A phenylalanine in a loop marked the binding site on the target, a corrinoid adenosyltransferase from a Verrucomicrobiota bacterium. The rest of the site comprised helices, strands and other loops, which a 70-residue minibinder met with its second and third helices and its tail. All structures and binding effects described here were computed rather than measured.

Target sequence: MSIVTKTGDNGETSLMYGRRLSKSDPRVDAYGCIDELTAALGLARSISTDKFLSDEIFAAQKDLIVVMGELAMAPGDRERYINDGFHVTTAEMVDRITAVVFDLEKDKSLYPKDWVIPGGTAVSAALDFARVTCRRAERHIAAFSAGEEDFNREILRYLNRLSDLCWVLARFAEKKSPSSS

Starting binder: NAEAERLFKQIVDLLEELFATNGNAPGDDEKLEEVESLYAQYIKAGGDEDKGYELFYALLRVKLMTNKPN

In silico complex, binder last:
Amino acid sequence: MSIVTKTGDNGETSLMYGRRLSKSDPRVDAYGCIDELTAALGLARSISTDKFLSDEIFAAQKDLIVVMGELAMAPGDRERYINDGFHVTTAEMVDRITAVVFDLEKDKSLYPKDWVIPGGTAVSAALDFARVTCRRAERHIAAFSAGEEDFNREILRYLNRLSDLCWVLARFAEKKSPSSS
Amino acid sequence: NAEAERLFKQIVDLLEELFATNGNAPGDDEKLEEVESLYAQYIKAGGDEDKGYELFYALLRVKLMTNKPN
Repeated sequence: MSIVTKTGDNGETSLMYGRRLSKSDPRVDAYGCIDELTAALGLARSISTDKFLSDEIFAAQKDLIVVMGELAMAPGDRERYINDGFHVTTAEMVDRITAVVFDLEKDKSLYPKDWVIPGGTAVSAALDFARVTCRRAERHIAAFSAGEEDFNREILRYLNRLSDLCWVLARFAEKKSPSSS
Repeated sequence: NAEAERLFKQIVDLLEELFATNGNAPGDDEKLEEVESLYAQYIKAGGDEDKGYELFYALLRVKLMTNKPN
């Protein structure tokens, strides 16, 4: 039997509560992009030796699990999802990472005078990869959610701010490394 | 918390079965819904938050791996 199967060619994937969507649905694609982003952040965290950086990356990964779960919820199931105790993306989540960005921005030496090509350190490269992955996920979500009246816009706000956080954390990692200064 | 630990073990056992089949074996749709229900109970029983995120992420990854005919 071939490792290649045809079941995915026109198949469906599972959502919460037994619902299904086509694997070609933009929501399923966005859901997968969040998983990819979480993995990209995991790479950065695994090679970081700075506790502040590692803790902020892990907190963002936990936030993305909330986002990912919310994307796996069909719109009609929102009340049930919340009543069962599952979390949704909140303004407080956005405010938390916004505050981290603002605090880091107080150190103007983190900001280079010219644009940055990713690759200054292994950690900053991983964070820059996560940043562009985050921006791609945001574009996909913005596209399909434009037609959804009740879509939780905090998801888009969170991803927009998370890309800013990734950028600032990448510069923070470069400043902490002697080889990248 | 014995109730949360019991629920944790049940969820892990089901997730291991689901990962073995990528969520695509007969009866796996019912297992996925069972994990969802057990996880909701785990939250309400006061389960450890970080362990909970690990379980929920595993559930979400299995869902992404499913590939069922229409």

Each mutant was compared with the parent, the best design at that point. Changed positions always belong to the binder.

## Mutant 1

D to P at position 29 replaced an aspartate in the second helix that formed a salt bridge with target R20. The change was predicted to diminish binding and was dropped. Proline found no lasting partner, and the tail lost hydrogen bonds to target E12, T13 and S14, suggesting that the bridge helped steady this region.

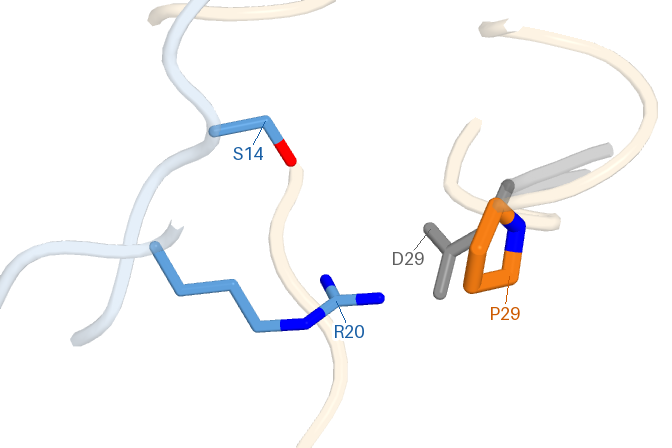
D to P at position 29 near target S14 and R20, with the old side chain gray, the new one orange and target residues blue. Only one of the repeated predictions is pictured each time, with dashes for its possible hydrogen bonds; some don't hold up in repeat predictions, and the text doesn't count them.

## Mutant 2

This mutant combined E to M at position 54, F to M at position 56 and N to D at position 67. E54 had no steady partner, F56 touched target I65, G69 and F86, and N67 met target G8 and K23. It scored level with the parent, which stayed. M56 retained target I65 and F86, plausibly as a hydrophobic stand-in for the ring, while D67 kept only K23.

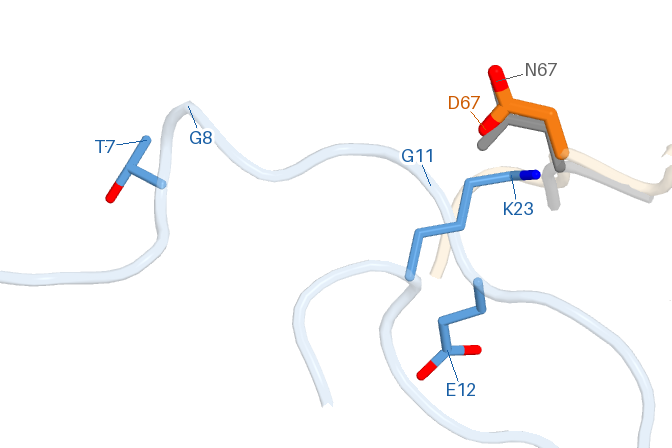
N to D at position 67, with target G8, E12 and K23.

## Mutant 3

E to L at position 36, K to R at position 44 and K to W at position 68 altered residues touching target M16 and Y17, N83 and D84, and E12 and R20, respectively. The set was predicted to be very harmful and was discarded. The binder could not be placed reliably, so contacts offered no explanation.

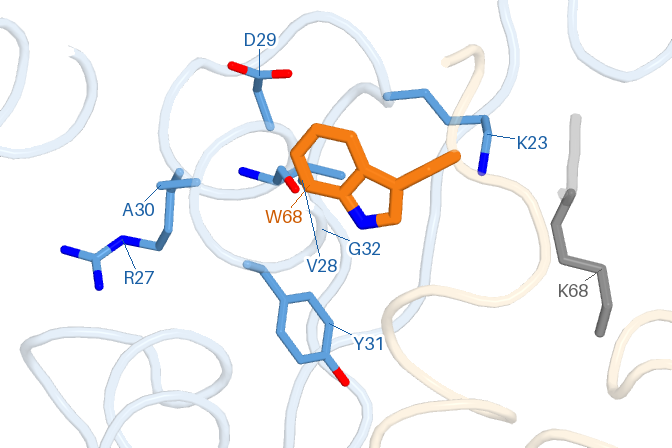
K to W at position 68, overlaid on the parent's pose near target K23, V28 and Y31.

## Mutant 4

D to L at position 50 removed the charge paired with target K62. Predicted binding hardly moved, and the parent remained. Leucine lay against target F58 instead, so either the salt bridge mattered little or the hydrophobic contact offset its loss.

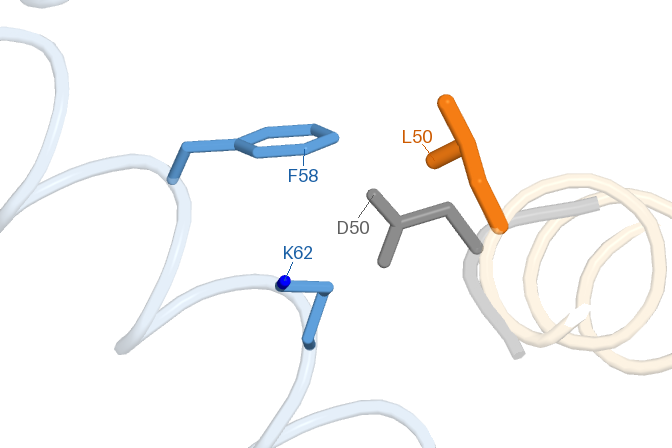
D to L at position 50, with target F58 and K62.

## Mutant 5

A to V at position 45 enlarged a residue with no steady target contact. The change was predicted to be harmless but was not adopted. Valine also stayed clear of the target, which probably explained the result.

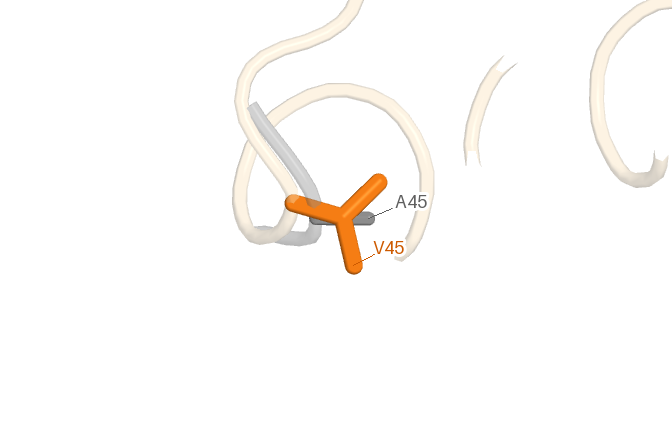
A to V at position 45, with no target residue close enough to draw.

## Mutant 6

L to E at position 60 replaced a leucine resting against target Y31, M68 and G69. The mutant scored far below the parent and was rejected. No reliable binding arrangement emerged, probably because burying a carboxylate in this nonpolar patch would strip away its water without compensation.

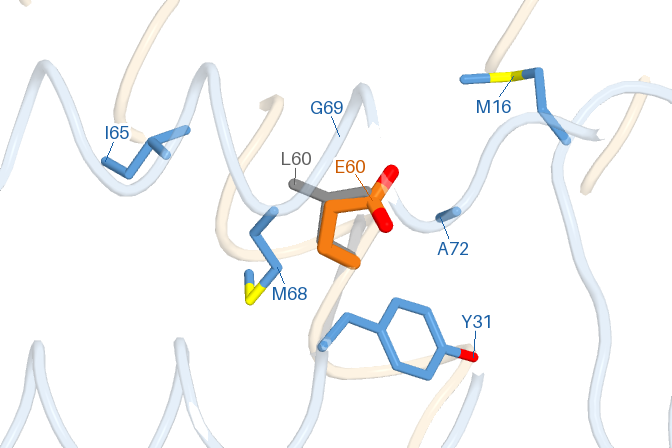
L to E at position 60, with target Y31, M68 and G69.

## Mutant 7

T to S at position 66 trimmed a tail residue hydrogen-bonded to target T13 and S14. The prediction was essentially unchanged, and threonine stayed. Serine still bonded to those residues, suggesting that the methyl group was dispensable.

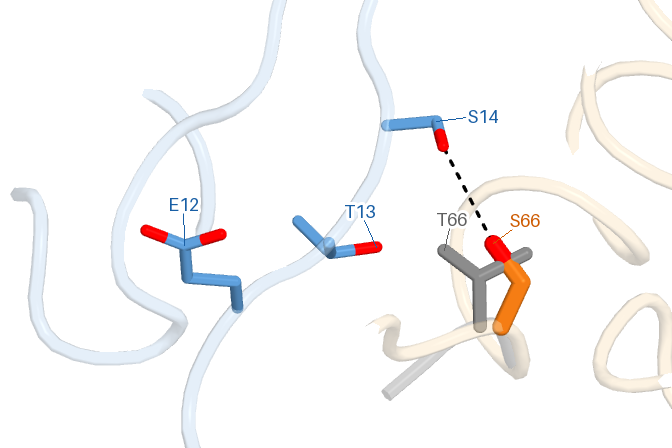
T to S at position 66, with target E12, T13 and S14.

## Mutant 8

E to R at position 36 accompanied A to S at position 40 and N to R at position 67. E36 had touched target M16 and Y17, A40 target D84, and N67 target G8 and K23. Together the changes were predicted to diminish binding, and none was kept. R36 formed a salt bridge with target D84 but approached target R80, S40 hydrogen-bonded to the D84 backbone, and R67 only grazed the target. Charge repulsion or looser tail contacts may have outweighed the new bonds.

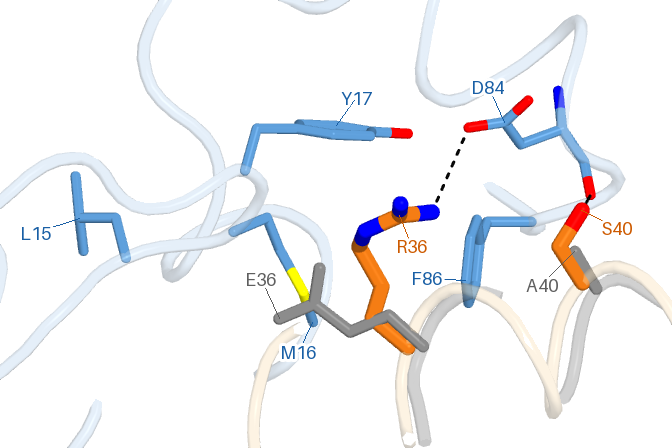
E to R at position 36 and A to S at position 40, with target M16, Y17, D84 and F86.

## Mutant 9

The changes were K to R at position 44, Y to V at position 53 and N to D at position 67. The old residues met target N83 and D84; K62, I65 and V66; and G8 and K23, respectively. The mutant scored alongside the parent and did not replace it. R44 nearly left the target and V53 lost target V66, while D67 gained a possibly compensating salt bridge to target K23.

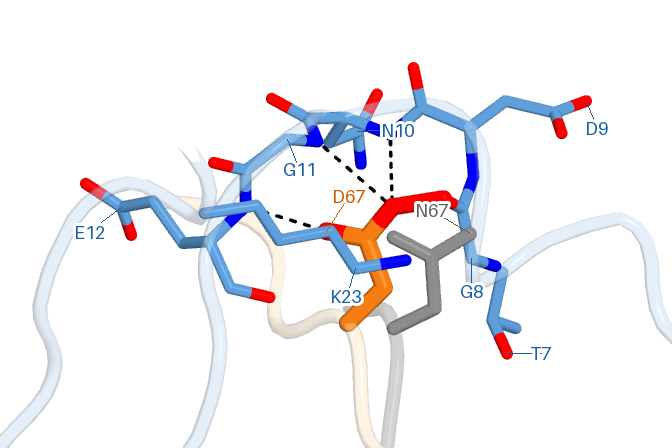
N to D at position 67, with target G8, N10 and K23.

## Mutant 10

K to A at position 9, E to Q at position 33 and Y to L at position 39 came together. K9 had no regular partner, E33 touched target Y17 and G18, and Y39 touched target F86. The combination was predicted to boost binding and became the parent. The new residues kept the same partners, but binder E36, I43 and F56 gained packing against target Y17, F86 and M16, respectively. A closer overall fit seemed likely, though no single change could be credited.

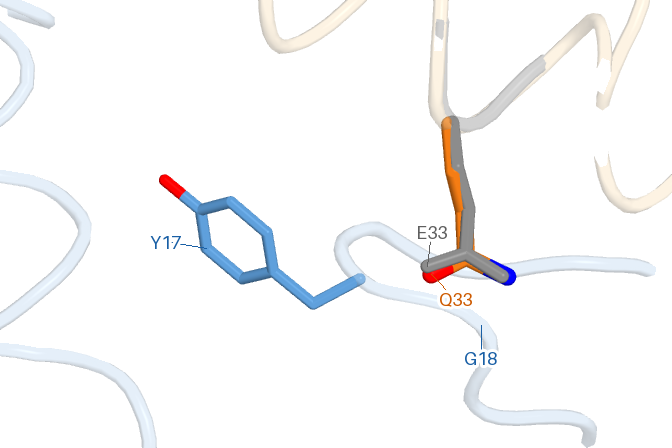
E to Q at position 33, with target Y17 and G18.

## Mutant 11

K to L at position 63 replaced a lysine that lay along target S14, L15 and M16 and hydrogen-bonded to T13 and L15. This mutant scored above the parent and succeeded it. Leucine kept the packing without those bonds, suggesting that this strand surface suited a nonpolar side chain better than a charge. Binder T66 and P69 also gained contacts with target S14 and R20, although binder L64 lost some of its own.

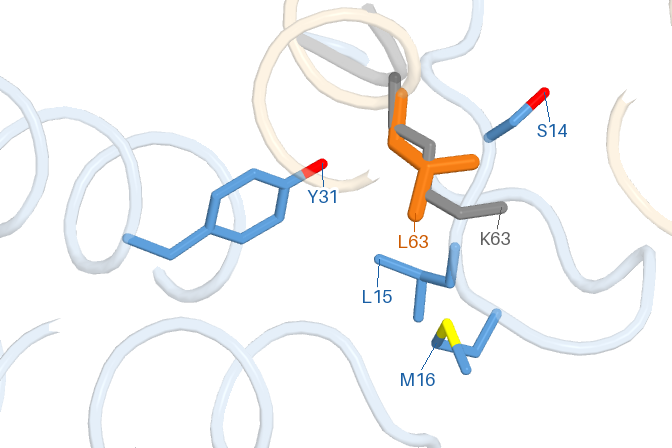
K to L at position 63, with target S14, L15, M16 and Y31.

## Mutant 12

K to H at position 44 exchanged a residue that touched target D84 and hydrogen-bonded to the N83 backbone. The swap was predicted to be harmless, and the parent stood. Histidine reproduced these interactions, so lysine's charge appeared unnecessary.

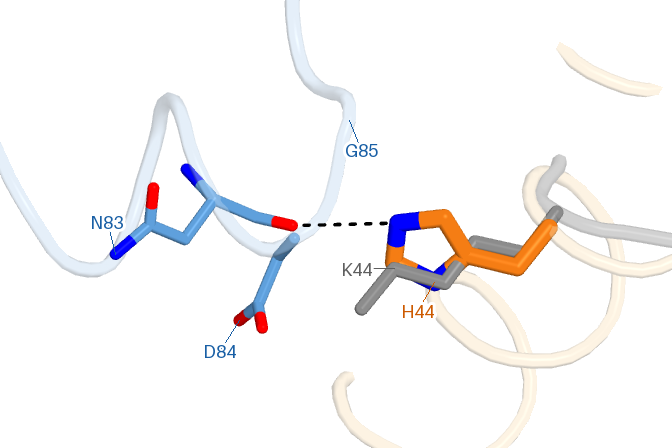
K to H at position 44, with target N83, D84 and G85.

## Mutant 13

N to A at position 70 shortened the last residue, which leaned on target N10. With predicted binding about equal, the change was not retained. Alanine merely brushed target N10 and E12, implying that the terminal side chain contributed little.

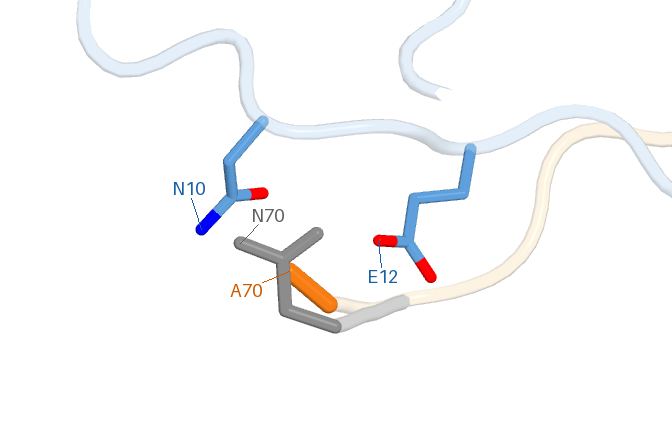
N to A at position 70, with target N10 and E12.

## Mutant 14

This mutant carried L to F at position 39, F to Y at position 56 and K to A at position 68. L39 had touched target F86, F56 target M16, I65, G69, Y81 and F86, and K68 target E12 and R20. It scored far below the parent and was dropped. F39 and A68 preserved their contacts, whereas Y56 hydrogen-bonded to target Y81 and lost M16 and I65. The hydroxyl may have displaced the ring, but its effect was not isolated.

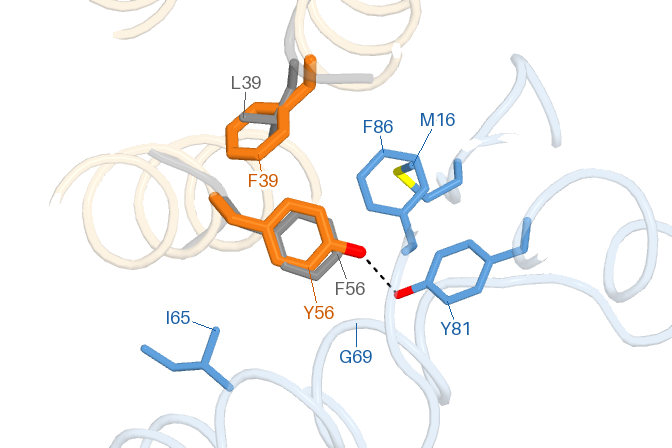
F to Y at position 56 and L to F at position 39, with target M16, I65, Y81 and F86.

## Mutant 15

F to L at position 56, L to I at position 60 and L to K at position 63 all fell in the third helix. F56 had occupied the patch around target I65 and F86, L60 touched target M68 and G69, and L63 lined target S14 to M16. The set was predicted to diminish binding sharply and was rejected. L56 lost target M16, G69 and Y81, I60 added target Y31, and K63 regained its hydrogen bonds. Undoing the earlier gain at position 63 probably contributed, perhaps with thinner packing at 56.

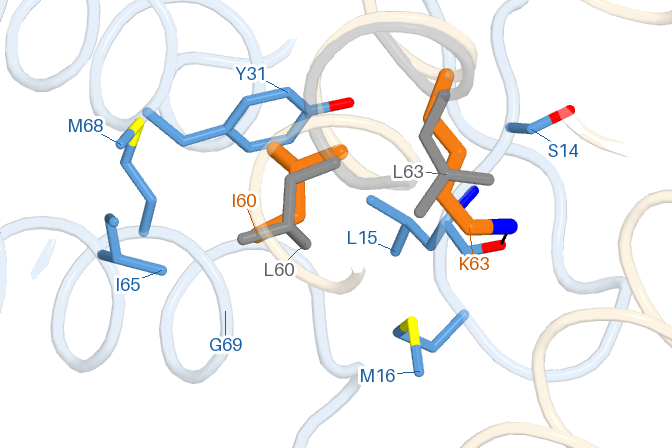
L to K at position 63 and L to I at position 60, with target S14, L15, M16, Y31 and M68.

## Mutant 16

N to D at position 67, now made alone, altered a residue touching target K23. The mutant scored on a par with the parent, which was kept. Aspartate added contact with target G8 and a salt bridge to K23, an attraction perhaps weakened by surrounding water.

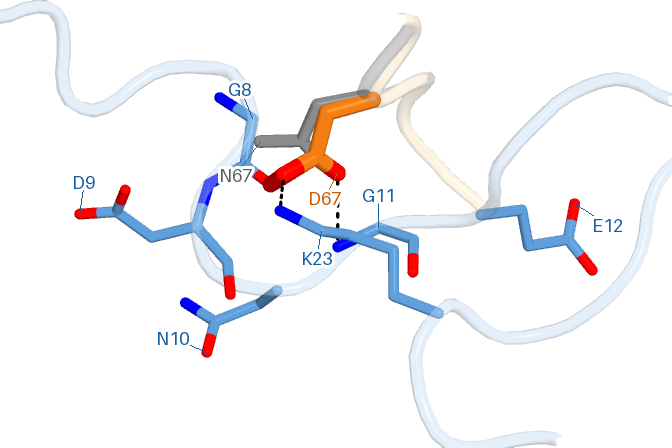
N to D at position 67, with target G8, D9 and K23.

## Mutant 17

P to E at position 26 changed a loop residue lacking any persistent target contact. The predicted effect was neutral, and proline stayed. Glutamate likewise found no partner, consistent with a position outside the interface.

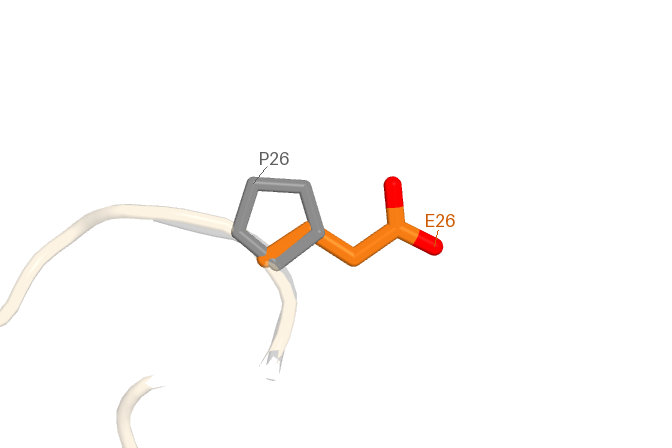
P to E at position 26, with no target residue near enough to show.

## Mutant 18

F to N at position 56 replaced the ring lying among target M16, I65, G69, Y81 and F86. The change was predicted to be harmful and was discarded. Asparagine reached only I65, and binder Y53 lost target V66. A small polar amide probably could not fill this hydrophobic space.

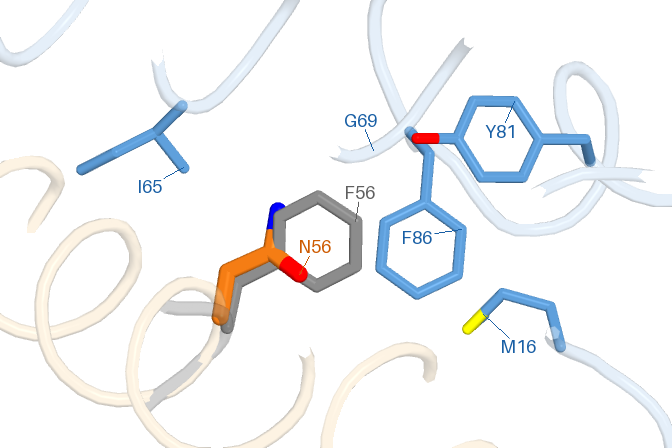
F to N at position 56, with target M16, I65, G69, Y81 and F86.

## Final design

Mutant 11 was the best design, scoring far above the start in predicted binding. It carried K to A at position 9, E to Q at position 33, Y to L at position 39 and K to L at position 63.

Final binder: NAEAERLFAQIVDLLEELFATNGNAPGDDEKLQEVESLLAQYIKAGGDEDKGYELFYALLRVLLMTNKPN

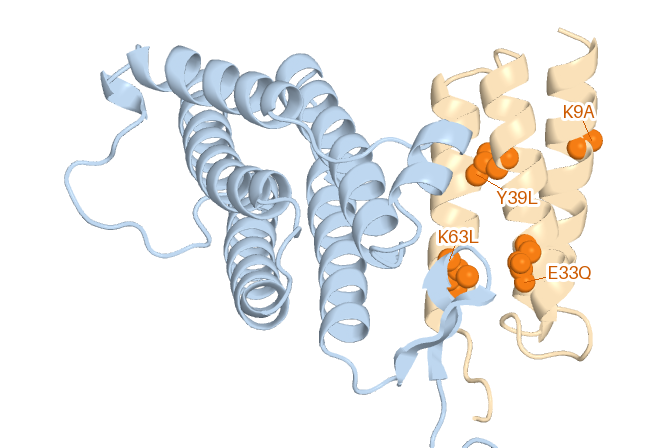
The final complex, with the target pale blue, the binder pale orange and the changed side chains as orange spheres.

## What the predictions favored

The predictions favored a hydrophobic face on the binder's third helix: phenylalanine at 56 among target M16, I65 and F86, leucine at 60 over target M68 and G69, and leucine at 63 along target S14 to M16. Binder Y53, Y57 and L64 completed that face, while L39 and I43 met target F86. Around this core, aspartate was preferred to proline at 29, opposite target R20, and binder E36 and the tail hydrogen-bonded to the target backbone. Positions 26, 44, 45, 50, 66, 67 and 70 each tolerated a substitution without predicted gain.

The clearest things to avoid were glutamate at 60, asparagine at 56, lysine at 63 and proline at 29. Tyrosine or leucine at 56 and replacements of E36 were disfavored only as parts of combinations, whereas a combination with methionine at 56 was tolerated. Overall, the predictions rewarded close nonpolar packing more than added salt bridges.